# Editing a helical minibinder against a TOPRIM domain protein

The starting design is an 82-residue minibinder that lays two of its helices against the target, an OLD protein-like TOPRIM domain-containing protein from Actinomycetota. The target sequence may be a single domain of that protein.

Target: MLVEGASDRAAVEALADTQGRSLAADGWAVLPMGGAMSVRRYVGLLGPDGLGLALRGLCDAAEVRFFDRAGMRPADVHVCRPDLEGELIRALGTAGVEAVLDDEGDLRLFRMFQQQPAQRPRTVEQQLHRFLGTTSGRKEHYGRALVLALPADRVPGPLLGLLARG

Starting design: GMYEELLRILRDPRLSLEEKYERVYRLLRRYDPEAAAEFARSYRREIREHRANREQSIILELVYFVHFVLQVLGEVEERRRR

The predicted pose of the binder on its target:
Amino acid sequence: MLVEGASDRAAVEALADTQGRSLAADGWAVLPMGGAMSVRRYVGLLGPDGLGLALRGLCDAAEVRFFDRAGMRPADVHVCRPDLEGELIRALGTAGVEAVLDDEGDLRLFRMFQQQPAQRPRTVEQQLHRFLGTTSGRKEHYGRALVLALPADRVPGPLLGLLARG
Amino acid sequence: GMYEELLRILRDPRLSLEEKYERVYRLLRRYDPEAAAEFARSYRREIREHRANREQSIILELVYFVHFVLQVLGEVEERRRR
């Protein structure tokens, strides 16, 4: 499974945990590529013209072209719109995400963040999206924490598709 | 090119992972000495982590080795693009 970064990997692994699955036991590795521009090299070495392994992708809406140009089938590429954080915020709702922030001890920091002049004209959803991206550690931590907070019937379609038994 | 030679090394079932490391190191020295140096520095850390997780299949170990090679190449390229 080809993903962009550590937050994507954390979310995918958290979802597998909630399903009682070992991805390694199913023969899957989750590879954070560090950027969608690398996807062609991964497909060239791992895919049908390389080692002949099955590939799946998880990407942001803006990144679809890199997977397409690398020769991955659209059915194997799962697209988050606009990105993973956006999918998770919509799935939980702003109140749900704020509850997770509270449980993790970050809600007060978020309330201070909302008071910044640049943040005041933004919606709460936009503020949450930016807050989660302020540090790489927070982005990765909440990639897991938000998935663990999801009701089973609210898992975003791209994540369900990525982990579908095929 | 380099990726064709890399794939030939990766596909060879006669080579152990350590032998693949040595072949990839020599390949990188020919094409990109800076990447070869970074690859050598990072390898001991990476092989330690893989060996600690013995539940993985041989094919998953190879997949993670490919990932490691590509991460080293990406880091070197990123440093050059300043």
């Amino acid at each position: 499974m080809l993903v962009e970064g550590a937050s994507d990997r954390a979310a995918v692994e958290a979802l597998a945990d909630t399903q009682g699955r070992s991805l390694a036991a199913d023969g899957w590795a989750v590879l954070p590529m560090g950027g969608a521009m690398s996807v062609r090299r991964y497909v060239g070495l791992l895919g049908p013209d390389g080692l002949g392994l099955a590939l799946r992708g998880l990407c942001d809406a803006a990144e679809v072209r890199f997977f397409d140009r690398a020769g991955m089938r659209p059915a194997d590429v799962h697209v988050c719109r606009p990105d993973l954080e956006g999918e998770l915020i919509r799935a939980l709702g702003t109140a749900g995400v704020e509850a997770v922030l509270d449980d993790e001890g970050d809600l007060r920091l978020f309330r201070m963040f909302q008071q910044q002049p640049a943040q005041r004209p933004r919606t709460v959803e936009q503020q949450l999206h930016r807050f989660l991206g302020t540090t790489s550690g927070r982005k990765e931590h909440y990639g897991r924490a938000l998935v663990l907070a999801l009701p089973a019937d609210r898992v975003p379609g791209p994540l369900l598709g990525l982990l579908a038994r095929g | 090119g380099m990726y064709e030679e890399l794939l030939r090394i990766l596909r060879d079932p006669r080579l152990s992972l350590e032998e693949k490391y040595e072949r990839v190191y020599r390949l990188l020295r020919r094409y990109d000495p800076e990447a070869a140096a970074e690859f050598a520095r990072s390898y001991r850390r990476e092989i330690r982590e893989h060996r600690a997780n013995r539940e993985q299949s041989i094919i998953l170990e190879l997949v993670y080795f490919v990932h490691f090679v590509l991460q080293v190449l990406g880091e070197v390229e990123e440093r050059r693009r300043r």

Binder helix 4 forms most of the interface. Its I59, L60, L62, V63, Y64 and V66 meet a hydrophobic surface made of target A24, A29, L31, L45, L46, L51 and L53. Further along, binder H67 and Q71 hydrogen-bond to target Y42, L70 lies beside that ring, and E77 forms a salt bridge with target R41. From binder helix 1, L6, L7 and L10 cover target L45, while Y3 reaches target R41 and R11 binds the backbone of target D49 and G50.

All structures and binding effects here are computed by a model, and none is measured. Each round edits the reference, the best design so far, and is compared with it.

## 1. V63L

What happens when V63L lengthens a side chain in the middle of helix 4? Predicted binding is much weaker. Valine touches target L31, and leucine also reaches A29 and L46, but binder L62 loses target L51 and binder Y3 loses target R41. The extra bulk probably shifts a helix that already fits closely.

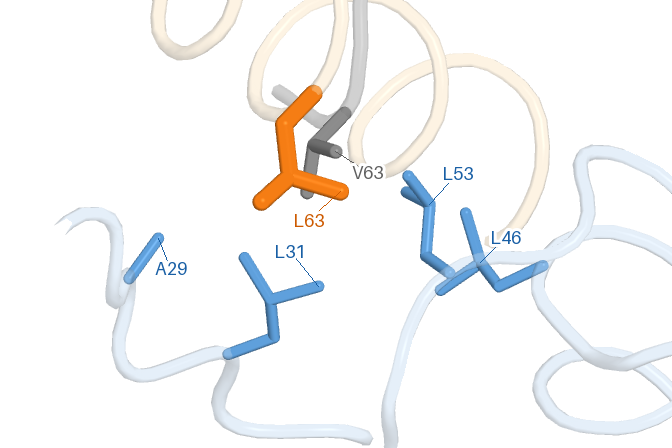
V63L with target A29, L31, L46 and L53, showing the old side chain in gray, the new one in orange and the target in blue. The close-ups each come from a single predicted structure, whose polar contacts are dashed; only those that persist from model to model count as bonds in the text.

## 2. L7M + L62A + V63M

How does the design fare with the hydrophobic swaps L7M + L62A + V63M? The predicted loss is large. Binder M63 leaves target L31 for A29 and L53, A62 only grazes target L51, and M7 keeps target L45 but loses G50. Binder helix 1 loosens elsewhere too, and new contacts, including a salt bridge from binder E46 to target R9, do not compensate. The edits cannot be separated, though a longer residue at 63 again accompanies a loss.

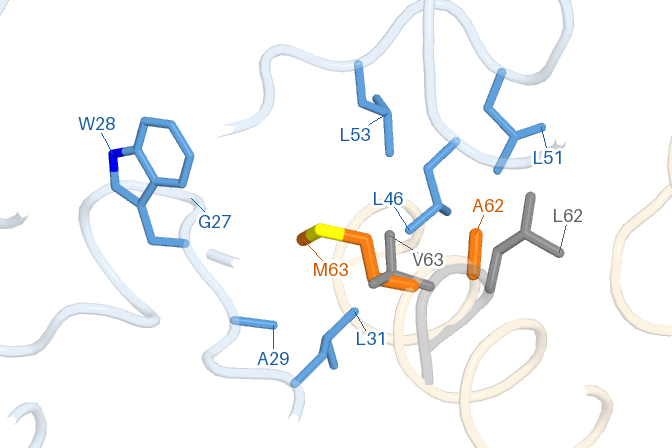
V63M and L62A with nearby target residues, including A29, L31, L51 and L53.

## 3. R29Q

Does removing a charge from helix 2 with R29Q matter? Predicted binding is about the same, so the reference stays. Neither arginine nor glutamine holds a lasting contact with the target, which plausibly explains the indifference.

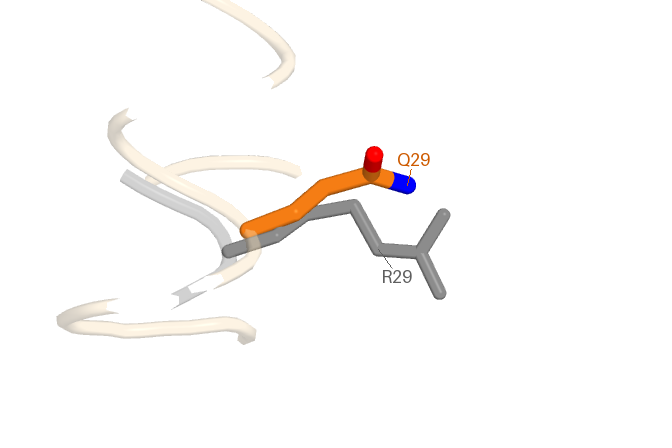
R29Q, with no target residue near enough to draw.

## 4. Y3H + R54G + Q71T

What follows from the three smaller side chains of Y3H + R54G + Q71T? The prediction hardly moves, and the edits are not kept. Binder H3 rests against target G44 and L45 in place of R41. Binder T71 gives up glutamine's hydrogen bonds to target Y42 and the M33 backbone, while loop position 54 stays off the interface. Those bonds appear dispensable in this combination, although opposing effects could be cancelling.

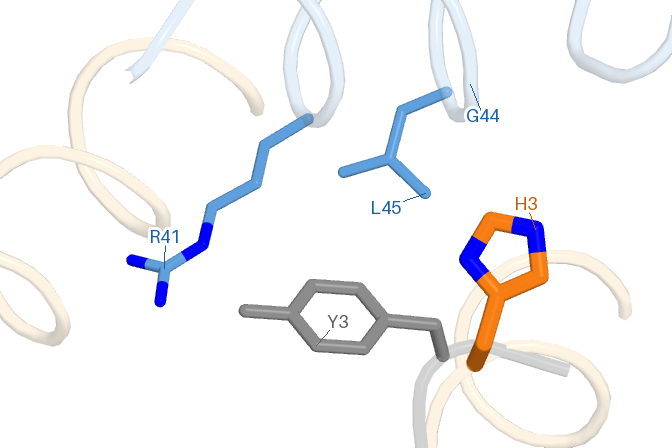
Y3H with target R41, G44 and L45.

## 5. L6F + R11Y + L70W

What do the aromatic rings of L6F + R11Y + L70W bring? The design is predicted to bind far worse. Binder W70 keeps leucine's partners, target R41, Y42 and L45. Binder Y11 trades arginine's bonds for one to the target L45 backbone and leans on G50 and L51. But binder F6 only brushes target L45, L7 loses it, and Y3 leaves target R41. Together, the rings may crowd helix 1 out of position.

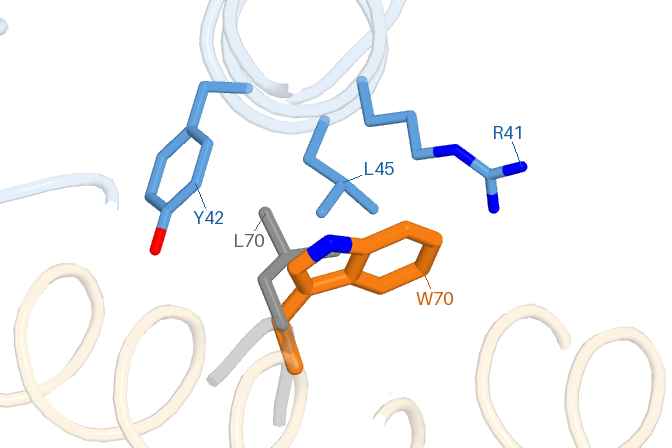
L70W with target R41, Y42 and L45.

## 6. I59L + L60M + L70D

How does I59L + L60M + L70D, which adds an acid to helix 4, turn out? Predicted binding is weaker. Binder L59 still meets target L53, and M60 adds target W28. Binder D70 gains a salt bridge to target R41 and a hydrogen bond to Y42, but loses L45, and helix 1 sheds some of its contacts. The new polar bonds may not repay the cost of stripping water from a carboxylate, though the other edits could contribute.

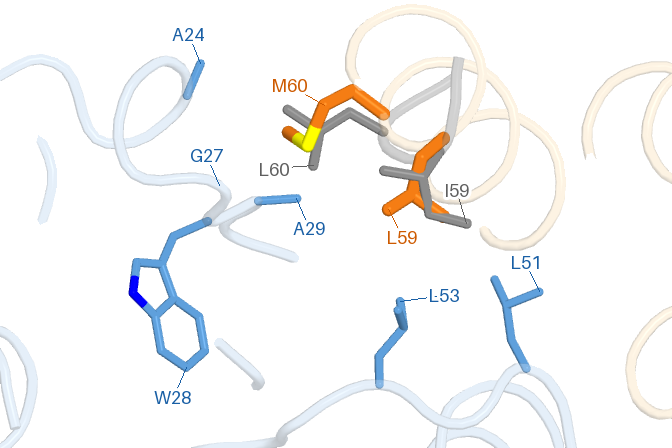
L60M and I59L with nearby target residues, including A24, W28, A29 and L53.

## 7. L60I

Does it matter where the side chain branches, as L60I asks? Predicted binding is essentially unchanged, and leucine stays. Isoleucine keeps target A29 and exchanges A24 for G27 and W28. This edge of the site seems to accept either aliphatic shape.

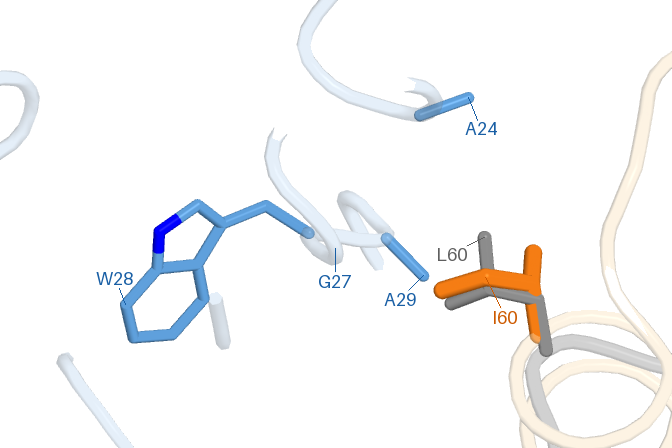
L60I with target A24, G27, W28 and A29.

## 8. Y3T + L6I + E77Y

What comes of editing both ends of the chain with Y3T + L6I + E77Y? The combination is expected to hurt badly. Binder T3 loses target R41 and scarcely reaches L45, and I6 drops its contact with that leucine. Binder Y77 lies against target R41 but cannot form glutamate's salt bridge. Thinner cover over target L45 and the missing charge pair are both plausible causes.

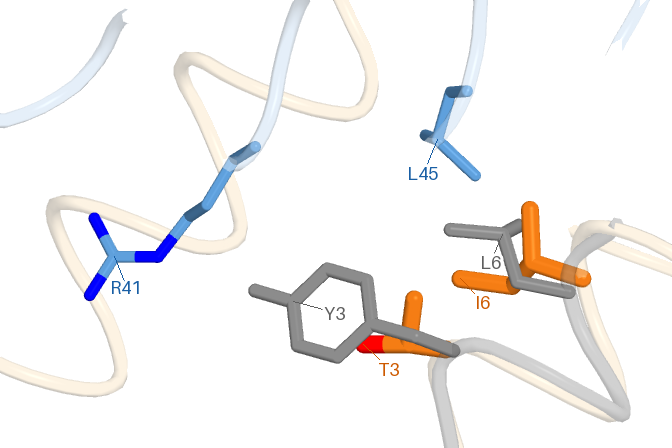
Y3T and L6I with target R41 and L45.

## 9. H67Q

What changes when H67Q exchanges one polar residue for another? There is a large predicted loss. Histidine fits against target L31, P32 and Y42 and hydrogen-bonds to the tyrosine. Glutamine still touches L31 and Y42, but bonds to the P32 backbone instead, and binder Q71 loses its own hydrogen bonds. The flat ring probably combines a fit and a bond direction that a flexible amide cannot copy.

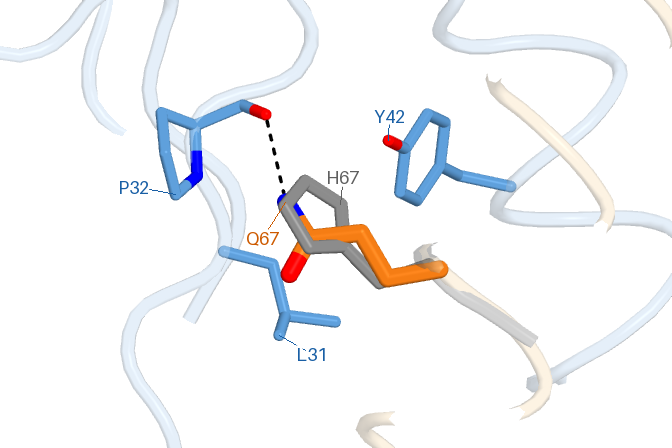
H67Q with target L31, P32 and Y42.

## 10. R11T + L70T + Q71F

How do two threonines and a ring, R11T + L70T + Q71F, perform? Predicted binding is far weaker, and the model cannot place the binder reliably. The new contacts are therefore unknown. The edits remove the arginine that binds the target D49 and G50 backbone, the leucine that covers target Y42 and L45, and the glutamine beside it, so no single cause stands out.

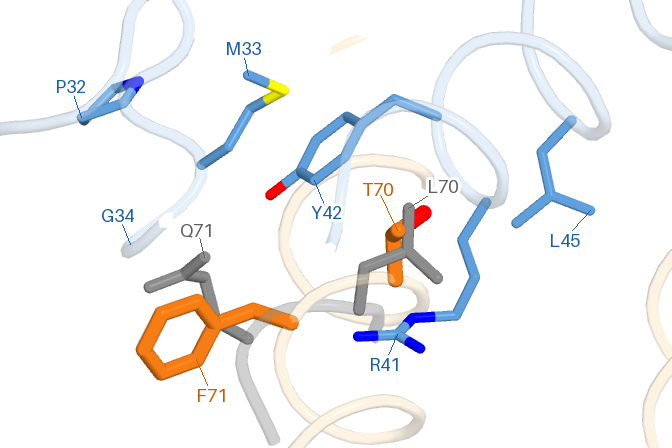
L70T and Q71F with nearby target residues, including M33, R41, Y42 and L45.

## 11. I59W + H67A + Q71V

What does redistributing bulk along helix 4 with I59W + H67A + Q71V do? It is expected to hurt greatly, and no dependable binding arrangement emerges. Alanine and valine cannot make the original hydrogen bonds to target Y42, and tryptophan is much larger than the isoleucine that meets target L53. Losing binder H67 is a likely contributor, given round 9.

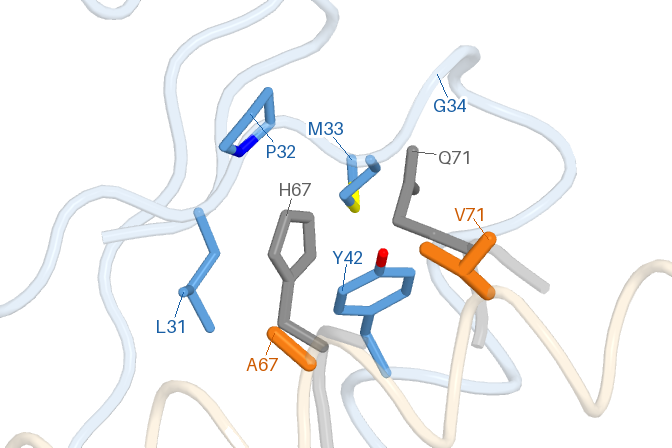
H67A and Q71V with target L31, P32, M33, G34 and Y42.

## 12. H67F + Q71L + L73F

How does the more hydrophobic helix of H67F + Q71L + L73F compare? It is predicted to bind much worse, with its placement uncertain. Phenylalanine keeps a ring at binder 67, but neither it nor L71 offers a polar partner to target Y42. Binder L73 has no persistent contact to lose. A ring alone may not suffice here, although the edits are not tested separately.

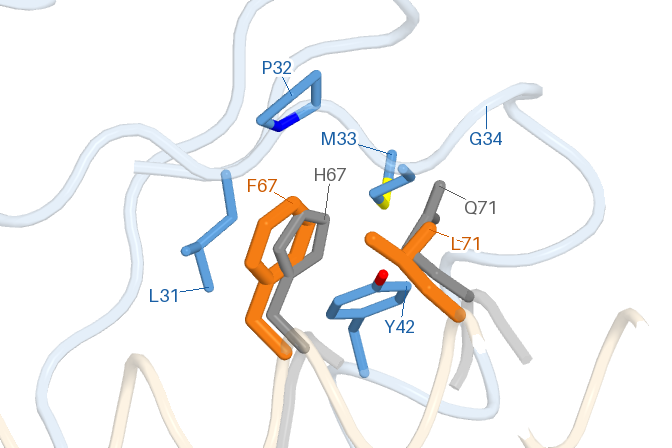
H67F and Q71L with target L31, P32, M33, G34 and Y42.

## 13. Y3K + R11M + L60Y

What results from Y3K + R11M + L60Y, spread over helices 1 and 4? Predicted binding falls sharply. Binder K3 bonds to the target G44 backbone in place of R41, and Y60 keeps target A29 but loses A24. Binder M11 only skims target G50 and L51. Methionine cannot donate arginine's hydrogen bonds to that loop, which may account for part of the loss.

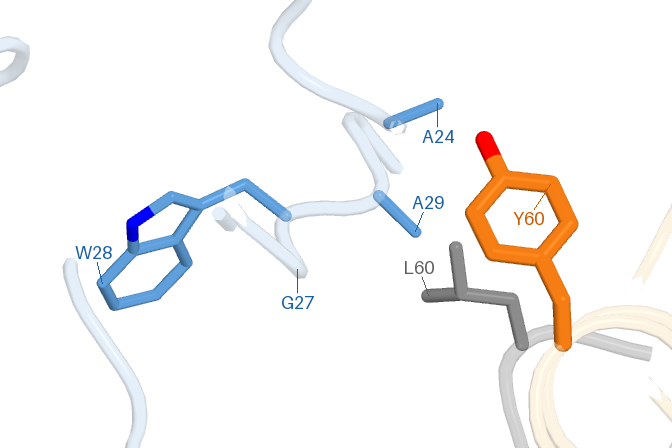
L60Y with target A24, G27, W28 and A29.

## 14. N53R

Does adding a charge to helix 3 with N53R make a difference? It brings a predicted gain, and this design becomes the reference. Neither residue makes a sustained contact with the target, so direct contacts do not explain the result. Arginine favors helices more than asparagine does and might steady the binder, or its charge might act at a distance.

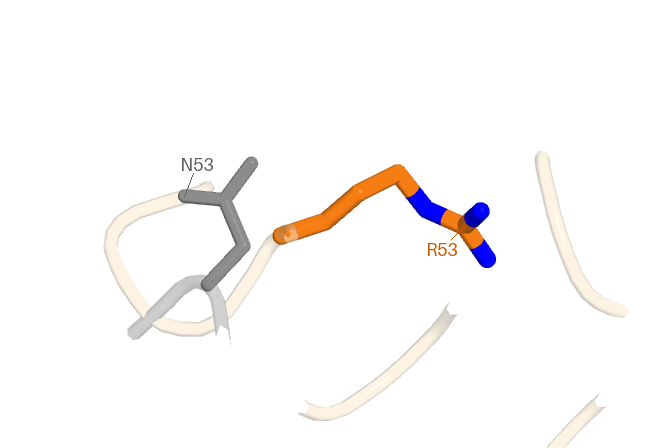
N53R, with no target residue near enough to draw.

## 15. R29E + R54I + S57A

What about R29E + R54I + S57A, in helix 2 and the loop before helix 4? The predicted loss is large. Binder positions 29 and 54 remain off the target, and A57 just grazes target A24 and A25. Binder R53 now pairs with target E13 but also nears the like-charged R9, while binder I59 loses target L53 and Y3 loses its bond to target R41. The changed charge or loop may tilt the binder.

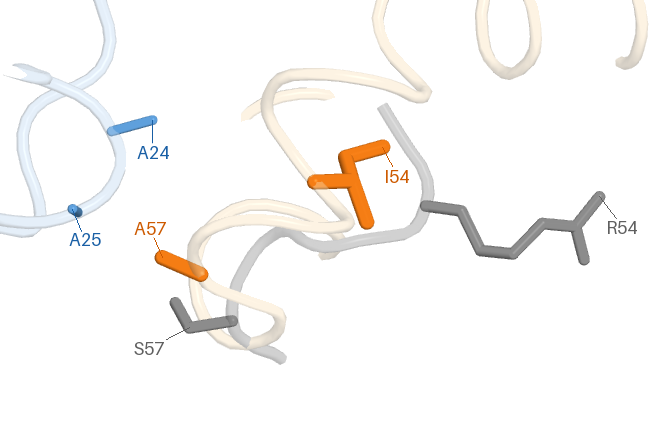
S57A and R54I with target A24 and A25.

## 16. L60E + V66F + L70F

How does helix 4 respond to the acid and two rings of L60E + V66F + L70F? Predicted binding is much weaker, and the model finds no trustworthy placement. Glutamate replaces a leucine that, in this reference, rests on target A24, G27 and W28. Phenylalanines replace both aliphatic residues of helix 4 that cover target L45. Charge on a nonpolar patch and crowding are both possible explanations.

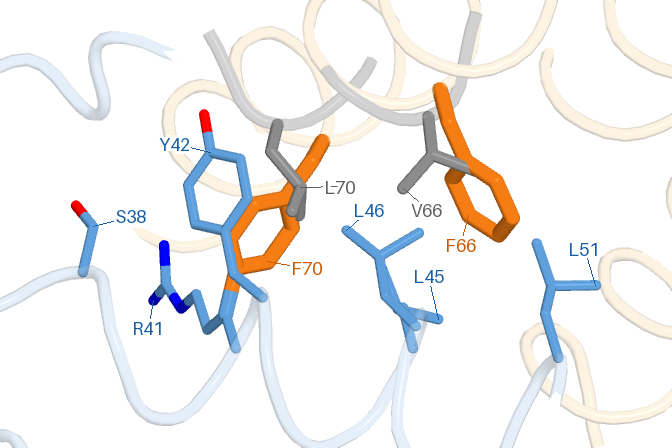
L70F and V66F with nearby target residues, including R41, Y42, L45 and L46.

## 17. Y3H + I58P + G74K

What happens when histidine returns to position 3 in Y3H + I58P + G74K? The design is predicted to bind better and becomes the reference. Binder H3 again moves from target R41 to G44 and L45. Binder K74 reaches target G34 and hydrogen-bonds to its backbone, where glycine had no side chain to offer. Binder P58 stays off the target but may stiffen the start of helix 4. The lysine is an appealing explanation, yet no variant isolates it.

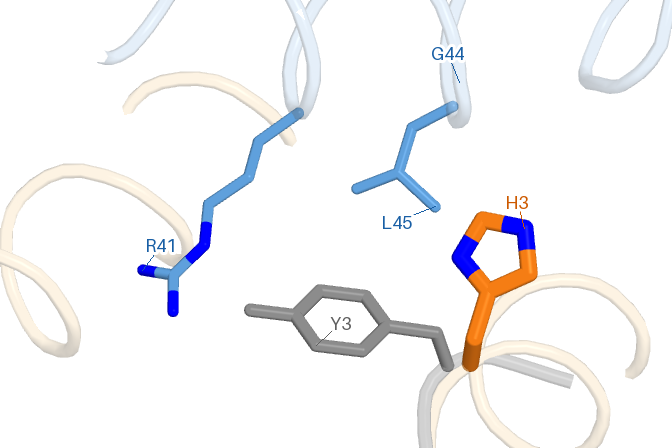
Y3H with target R41, G44 and L45.

## 18. R29Q + F39L + E46F

What is the effect of R29Q + F39L + E46F in helices 2 and 3? Predicted binding is stronger, and all three edits are kept. None of these positions holds a stable target contact before or after, so the contacts leave the gain unexplained. R29Q alone made little difference in round 3, hinting that the other edits matter, perhaps through the binder's internal packing.

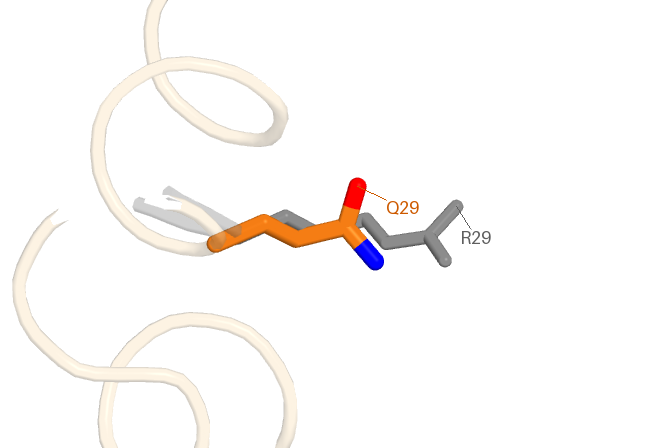
R29Q, with no target residue near enough to draw.

## The resulting design

The best design carries Y3H + R29Q + F39L + E46F + N53R + I58P + G74K. It is predicted to bind far better than the start, and its interface is modelled with confidence.

Final design: GMHEELLRILRDPRLSLEEKYERVYRLLQRYDPEAAAELARSYRRFIREHRARREQSPILELVYFVHFVLQVLKEVEERRRR

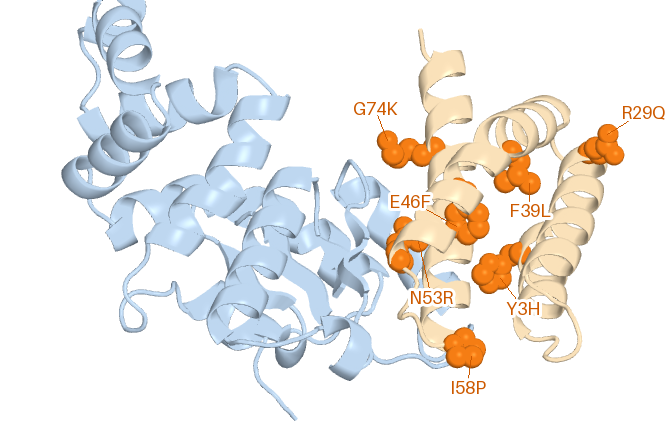
The final complex, with the target in pale blue, the binder in pale orange and side chains that differ from the start as orange spheres.

## What this target wants

The predictions favor a close-fitting hydrophobic face on binder helix 4: I59 against target L53, L62 against L51, V63 and Y64 against L31, and V66 and L70 around L45. Binder 60 accepts leucine or isoleucine, and L6 and L7 cover target L45 from helix 1.

Among polar residues, the clearest preference is for binder H67 beside target Y42. The best design also has binder R11 at the target D49 and G50 backbone, E77 paired with target R41, and K74 reaching target G34, though none is tested alone. Binder 3 accommodates tyrosine or histidine, and Q71 may be replaceable by threonine.

The predictions disfavor lengthening V63 or replacing H67. On the weaker evidence of combined edits, they also disfavor large rings or acids in the hydrophobic face and the removal of R11 or E77. Extra contacts are no guarantee of a predicted gain. The favored route keeps the core intact and changes its rim and the supporting helices.